Binding a helical patch on histidinol-phosphate aminotransferase

This site on histidinol-phosphate aminotransferase from Spirochaetota posed a problem of shape: a binder had to cover a run of nonpolar side chains along a helix while accommodating the histidines, arginine and asparagine around them. All structures and binding outcomes here were computed, and none was measured in an assay.

Target sequence: MTDLMRPNIASLIPYSSARNEFTGRAEVFLDANENWRDFVGDKGRNRYPAPLQRTLKQKIEQVLGLPTDRLVVGNGSDEIIDLLFRIFCVPGRDKVLVMSPTYGAYQVFADINNVGVSDCPLKDDFTVDLHRLEAICHLINMGNPSTGMHKMLFLCSPNNPSGNSIPLEPIRNIATCFKGITVVDEAYFEFSGKPSAVTLMDECPRLMVMRTLSKSWGLANARVGLAVAPLEMVAAMNKVKYPYNMSGIAQELAIEALGHAQEVYQGVRDIVAERALVAAKLQNYRFVLEVYPSDANFLLVRVEDPNGLYDYLKGRGIIIRNRTSVRGCFGCVRITIGSTMENEKLLQALDDWEVMA

Starting minibinder, 78 residues: GEEEQFDRIVELFLIVTFDPEKREEAEKEYVKLGIEFGNAKRLKKLLKIHKGLGLPMTDEFEEGIKKVEKKADKEENN

Co-folded model of the target and the binder:
Amino acid sequence: MTDLMRPNIASLIPYSSARNEFTGRAEVFLDANENWRDFVGDKGRNRYPAPLQRTLKQKIEQVLGLPTDRLVVGNGSDEIIDLLFRIFCVPGRDKVLVMSPTYGAYQVFADINNVGVSDCPLKDDFTVDLHRLEAICHLINMGNPSTGMHKMLFLCSPNNPSGNSIPLEPIRNIATCFKGITVVDEAYFEFSGKPSAVTLMDECPRLMVMRTLSKSWGLANARVGLAVAPLEMVAAMNKVKYPYNMSGIAQELAIEALGHAQEVYQGVRDIVAERALVAAKLQNYRFVLEVYPSDANFLLVRVEDPNGLYDYLKGRGIIIRNRTSVRGCFGCVRITIGSTMENEKLLQALDDWEVMA
Amino acid sequence: GEEEQFDRIVELFLIVTFDPEKREEAEKEYVKLGIEFGNAKRLKKLLKIHKGLGLPMTDEFEEGIKKVEKKADKEENN
Repeated sequence: MTDLMRPNIASLIPYSSARNEFTGRAEVFLDANENWRDFVGDKGRNRYPAPLQRTLKQKIEQVLGLPTDRLVVGNGSDEIIDLLFRIFCVPGRDKVLVMSPTYGAYQVFADINNVGVSDCPLKDDFTVDLHRLEAICHLINMGNPSTGMHKMLFLCSPNNPSGNSIPLEPIRNIATCFKGITVVDEAYFEFSGKPSAVTLMDECPRLMVMRTLSKSWGLANARVGLAVAPLEMVAAMNKVKYPYNMSGIAQELAIEALGHAQEVYQGVRDIVAERALVAAKLQNYRFVLEVYPSDANFLLVRVEDPNGLYDYLKGRGIIIRNRTSVRGCFGCVRITIGSTMENEKLLQALDDWEVMA
Repeated sequence: GEEEQFDRIVELFLIVTFDPEKREEAEKEYVKLGIEFGNAKRLKKLLKIHKGLGLPMTDEFEEGIKKVEKKADKEENN
């Protein structure tokens, strides 16, 4: 693990904040230059929050079964992605591997960090080209790291925008083959009904998993993401992240949301049921050329006139996501599965569109 | 030496695989160094990976790869 890190990160002595140095009880805190007055709601907003989110991590373990010592909490999963680049990728030298079409932010964070991106495109059915990916991993493994290396690969499962999952056996094979970090992005995991890549972590020492509270947990506004990672990687992320990266407000909201687990799981079942209903109705339209299978809270749909459909729905106050410009998604739109009422409004508008076409 | 030559061939092959802006120049150099490379065992391993990638090829590059393969086959006896 340490040999994959940037040398300056591997040797970094982390900043020790006041709240890291003292964890006990006290009557008087004069160690962090905090204002003694709270002007906003009398909820302790004048005090710095827990730097390592101990209470939140305990709640995550209680509810999700994820060990606290393997967790890093980020300001969304986007912070987790950015931290990984900062730890492992030498700017201007190292690279990462993606399987397009996939989450567009991997490319954006690579560009911000001046890291090259290589592509092993998904097949036409959006499954991973495992034979080709294994060959690429063997090629990468034969290179000289001192001249640059692909330090990470990203597997998005379920995938954005296609909605499909990668089975665990392919993930295990890639994580065992590839000498860099295998990052499995499980942002949509809860909608899938499938086993998590977390179960592979004990046998795959260079594998980590990302999760989020943004999708199934309905907490997109709080910006709460999770890394589930090997202990050395957790240590590296904790020494590189900002000391107080998660606001006390976000931590409180996350703890509260986790207290609603049964309602969240029912919400997931409701969305999965609506997904099946919407998919079935979409398949009956003449303008719909294909409805791709999904393990997520959205559908990728290939249509005859994606730009016209997008503009029409926009005029009706219904916003979907046009994916036509994305590699492998020609003619496609991506449609989030909403409430029954929202889905009915969409389908009524689509009934009207079908008549006009 | 042999290690430096091999590292360069692998680097060129990574460029051929992933970097369209540098691909044409890298293809020419990869073929040249592959023909010159003396360790048939290592070269055949790399060529096997090359076939598994299914890269699109120009006629010139395809002809060059065939020369590299023929060279490796002839030298595998020693």

The binder met the target through its first and third helices. Each design was made by mutating the incumbent, the best binder so far, and was compared with it.

The first design carried F6->K, in helix 1, where the phenylalanine lay against target M142. According to the prediction, this variant bound far worse than the incumbent. It could not be placed reliably on the target, so its contacts were unknown. A charged lysine was probably a poor neighbor for the nonpolar methionine.

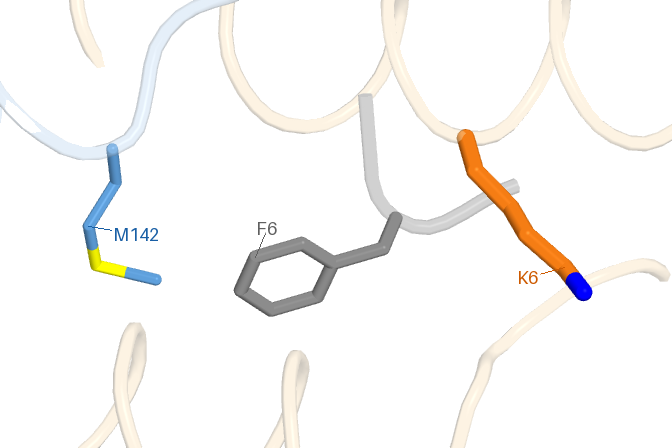
F6->K beside target M142, with the old side chain gray, the new one orange and target residues blue. These views use one predicted model apiece and draw its polar contacts as dashes; a bond that most other predictions lack is treated as absent in the text.

I49->M changed a helix 3 residue that touched target A135, H138, L139 and M142. Binding probably deteriorated, and the isoleucine stayed. Methionine kept the other contacts but lost target A135, while binder L53 came away from target I136. The longer, unbranched chain may have disturbed the seating of the helix.

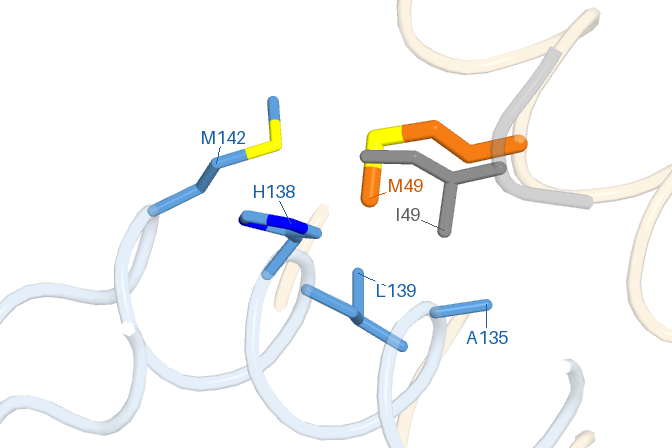
I49->M with target A135, H138, L139 and M142.

V10->S + L53->Y altered both contact helices, where the valine had met target M142 and the leucine target A135 and I136. Predicted affinity declined steeply, and no dependable pose emerged. Serine offered less nonpolar surface and tyrosine needed more room, but the loss could not be assigned to either alone.

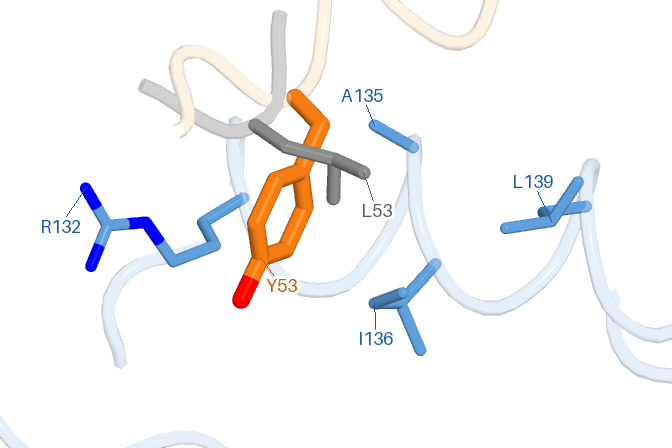
L53->Y with target R132, A135, I136 and L139.

T17->W + I49->M paired a change at a helix 1 threonine that grazed target L139 with another replacement of the isoleucine lying on the target helix. The prediction had this design binding far worse than the incumbent. Its position on the target was uncertain. Since methionine alone had cost less, the bulky tryptophan likely added to the damage.

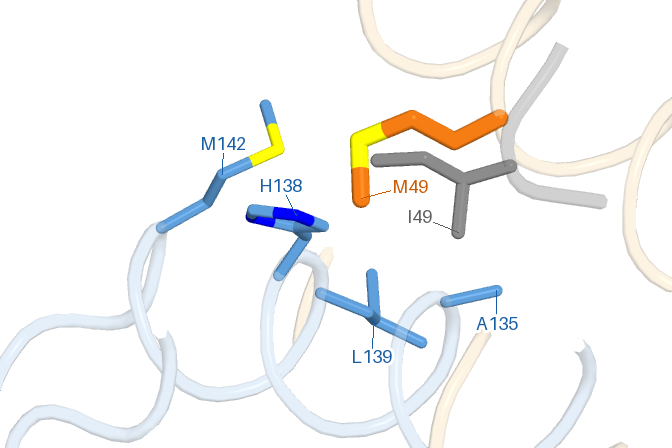
I49->M with target A135, H138, L139 and M142.

G54->N fell in the loop after helix 3, where glycine had no stable contact with the target. Binding probably improved, and this design became the incumbent. Asparagine made no lasting contact either, so the contacts did not explain the gain.

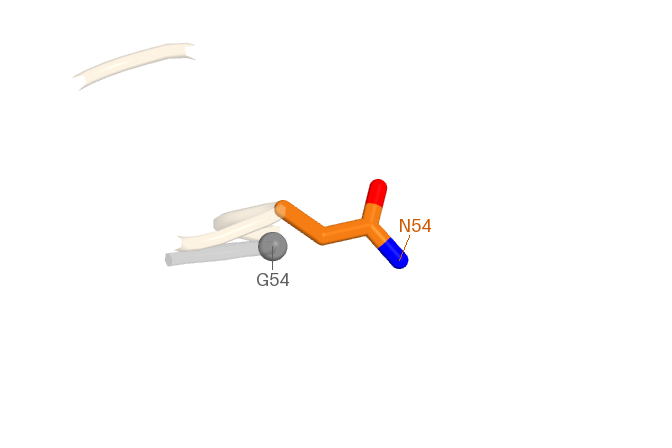
G54->N, with no target residue near enough to be drawn.

F18->I replaced a helix 1 ring that reached target L97 and S118 on strands, I136 on the helix and H150 in a loop. Computed affinity fell sharply, and the mutation was dropped. Isoleucine retained only target S118 and I136, and binder I49 lost target H138 and M142. Binder L14 gained target I140, and a backbone hydrogen bond linked binder T17 to target R132, but these did not compensate. The broad ring apparently spanned a surface that a smaller side chain could not.

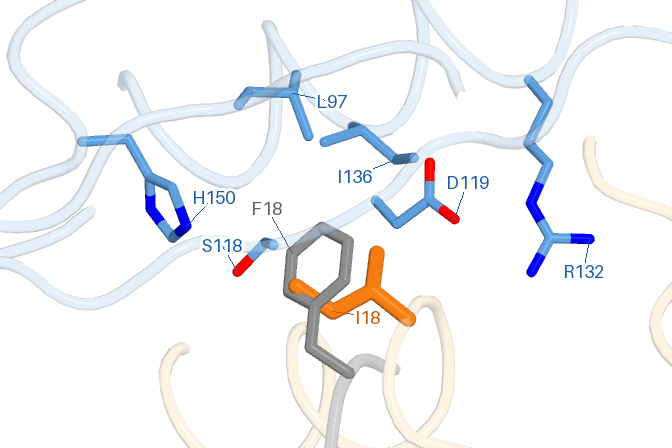
F18->I with target L97, S118, D119, R132, I136 and H150.

I49->V shortened the side chain resting on target A135, H138, L139 and M142. According to the prediction, the variant bound about as well as the incumbent, which stayed in place. Valine gave up target M142 but held the rest. Unlike methionine, it shared isoleucine's branching near the backbone, which may have preserved the fit.

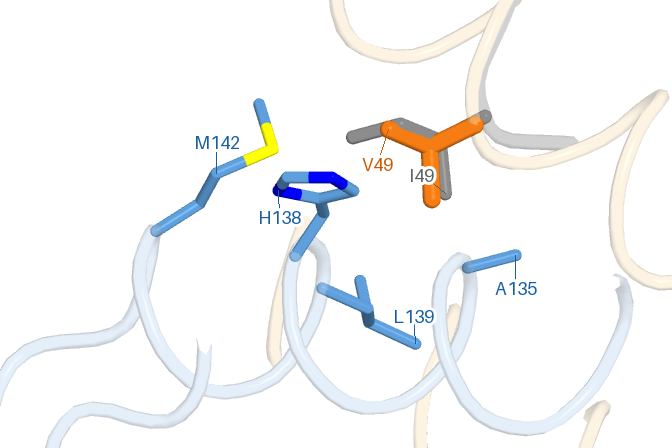
I49->V with target A135, H138, L139 and M142.

L14->M + I49->V combined that shortening with a change at a helix 1 leucine that touched target L139. Binding probably improved, and both mutations were carried forward. M14 reached target I140 as well as L139, while V49 met target H138, L139 and M142. Binder F6 and L46 loosened from target M142, and binder G52 lost a backbone hydrogen bond to target H131. Because valine alone had been neutral, the methionine or the pairing seemed responsible, perhaps through longer reach in this particular background.

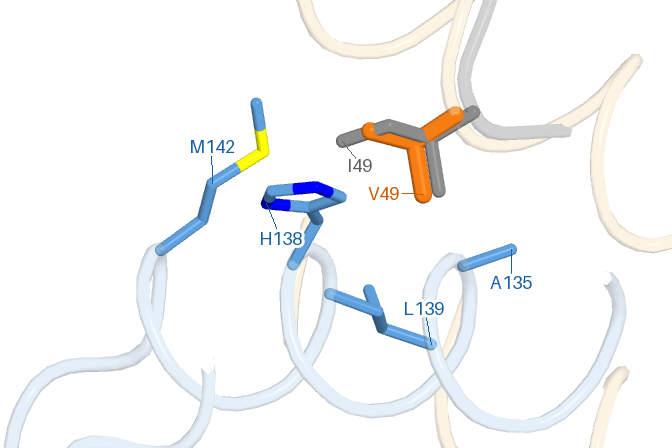
I49->V with target A135, H138, L139 and M142.

F18->Q + L53->W exchanged the ring on target L97, S118 and I136 and the leucine on target A135 and I136. Modelled affinity declined greatly, with no trustworthy placement of the binder. Glutamine may have left nonpolar surface poorly covered, and tryptophan may have crowded the target helix, though their effects were not separated.

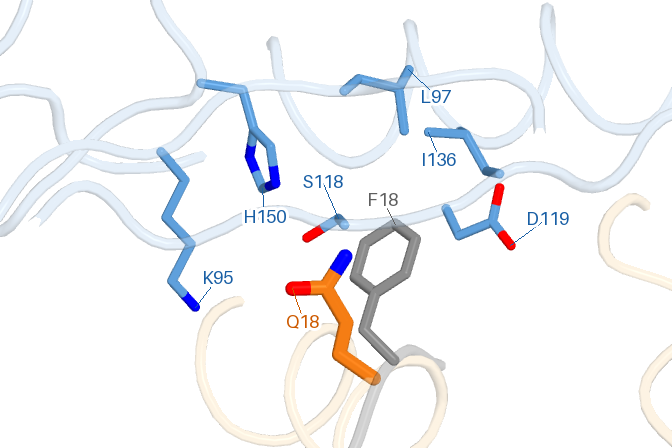
F18->Q, laid onto the earlier design's pose, with target K95, L97, S118, D119, I136 and H150.

F13->L changed a helix 1 residue lying against target L139. The prediction had it binding far better than the incumbent, which it replaced. Leucine kept the same partner, and a backbone hydrogen bond appeared between binder N54 and target R132. The smaller side chain plausibly let the binder settle into a better position.

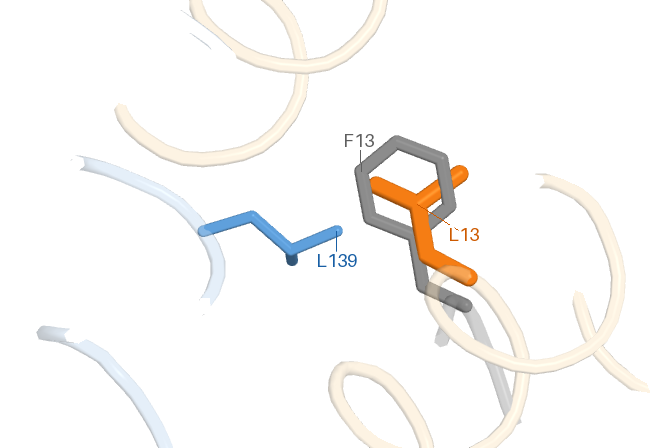
F13->L beside target L139.

F6->H + L46->A involved two marginal contacts: F6 brushed target M142, and L46, in helix 3, brushed target L139 and M142. Binding probably weakened, so neither was kept. Both new residues only skimmed target M142, while binder T17 gained target I136. Even loose nonpolar cover may have mattered, although either mutation could have caused the loss.

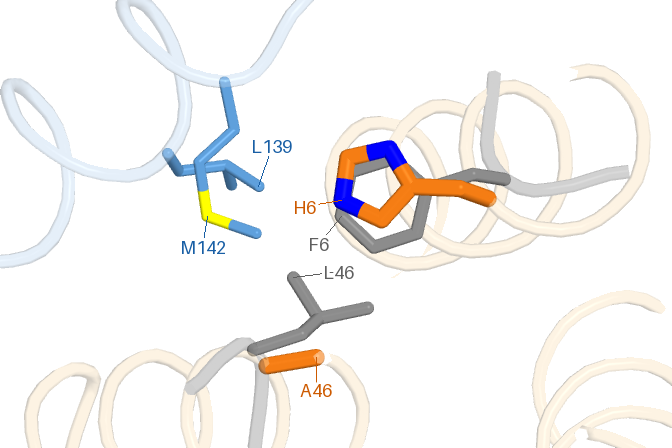
F6->H + L46->A with target L139 and M142.

I65->V + E75->L lay in helix 4, where neither original residue consistently touched the target. Predicted affinity held roughly steady, and the incumbent remained. The replacements also stayed clear of the interface, which likely explained their lack of effect.

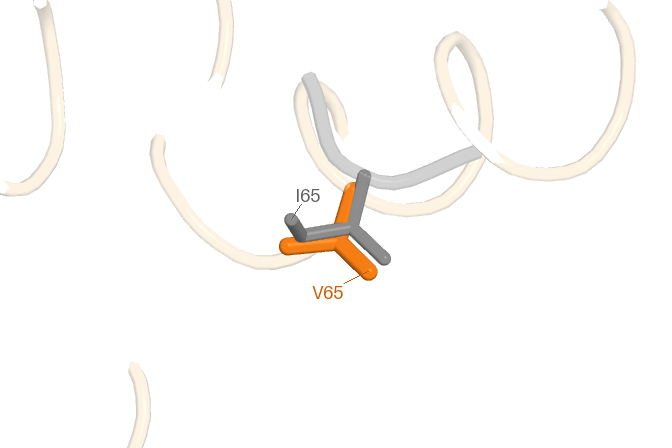
I65->V, with no target residue near enough to be drawn.

L53->A trimmed the residue that rested on target A135 and I136 and shared a backbone hydrogen bond with target R132. According to the prediction, this design bound far worse than the incumbent. Alanine only grazed target R132 and A135, and the bonds from binder positions 53 and 54 to that arginine disappeared, although binder T17 gained target I136. Leucine's packing probably held this stretch of backbone in place.

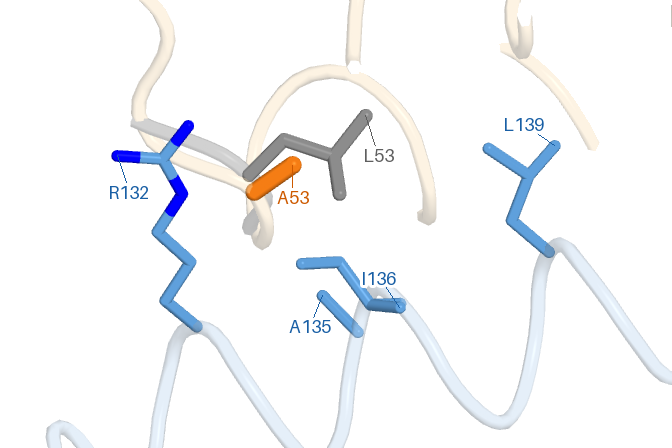
L53->A with target R132, A135, I136 and L139.

M14->L restored the starting residue where methionine touched target L139 and I140. Binding probably persisted about unchanged, and the incumbent kept its methionine. Leucine contacted only target L139, suggesting that the reach to I140 was dispensable once binder L13 was present.

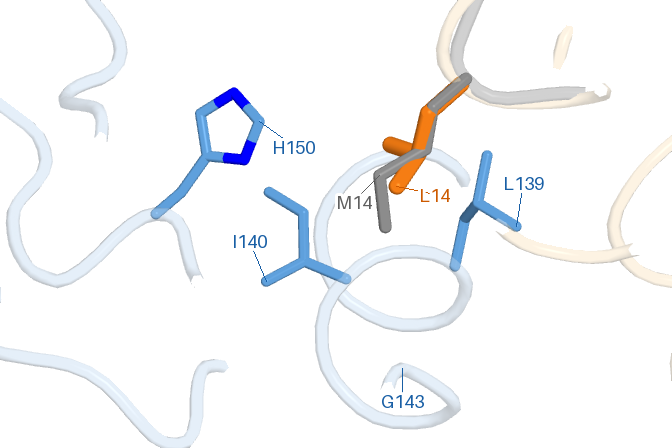
M14->L with target L139, I140, G143 and H150.

The best design overall carried F13->L + L14->M + I49->V + G54->N. It was predicted to bind far better than the start, with a confidently modelled interface.

Final sequence: GEEEQFDRIVELLMIVTFDPEKREEAEKEYVKLGIEFGNAKRLKKLLKVHKGLNLPMTDEFEEGIKKVEKKADKEENN

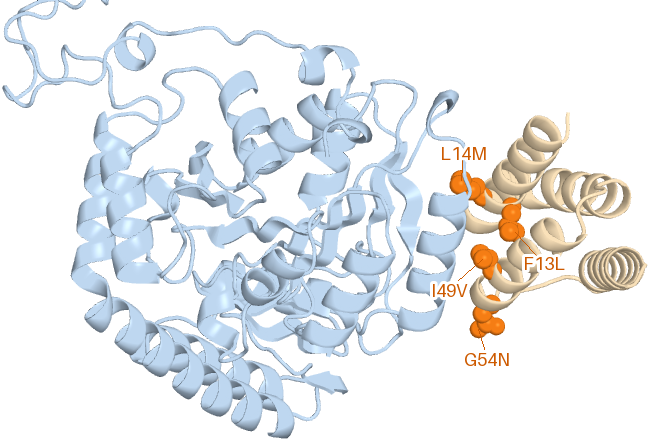
The final complex, with the target pale blue, the binder pale orange and side chains differing from the start as orange spheres.

Taken together, the predictions favored nonpolar side chains of well-matched size. On binder helix 1, that meant phenylalanine at 18 across target L97, S118 and I136, leucine rather than phenylalanine at 13 against target L139, and methionine or leucine at 14. Binder V10 covered target M142 and binder D7 hydrogen-bonded to target N144, though neither was tested alone. On helix 3, they favored valine or isoleucine at 49 against target H138, L139 and M142, and leucine at 53 on target A135 and I136. Asparagine was preferred to glycine at 54, where the binder made backbone hydrogen bonds to target R132. They disfavored lysine at 6, a smaller residue at 18, methionine at 49 and alanine at 53. Paired mutations also cautioned, less firmly, against large aromatics at 17 or 53 and against thinning the nonpolar cover around target M142.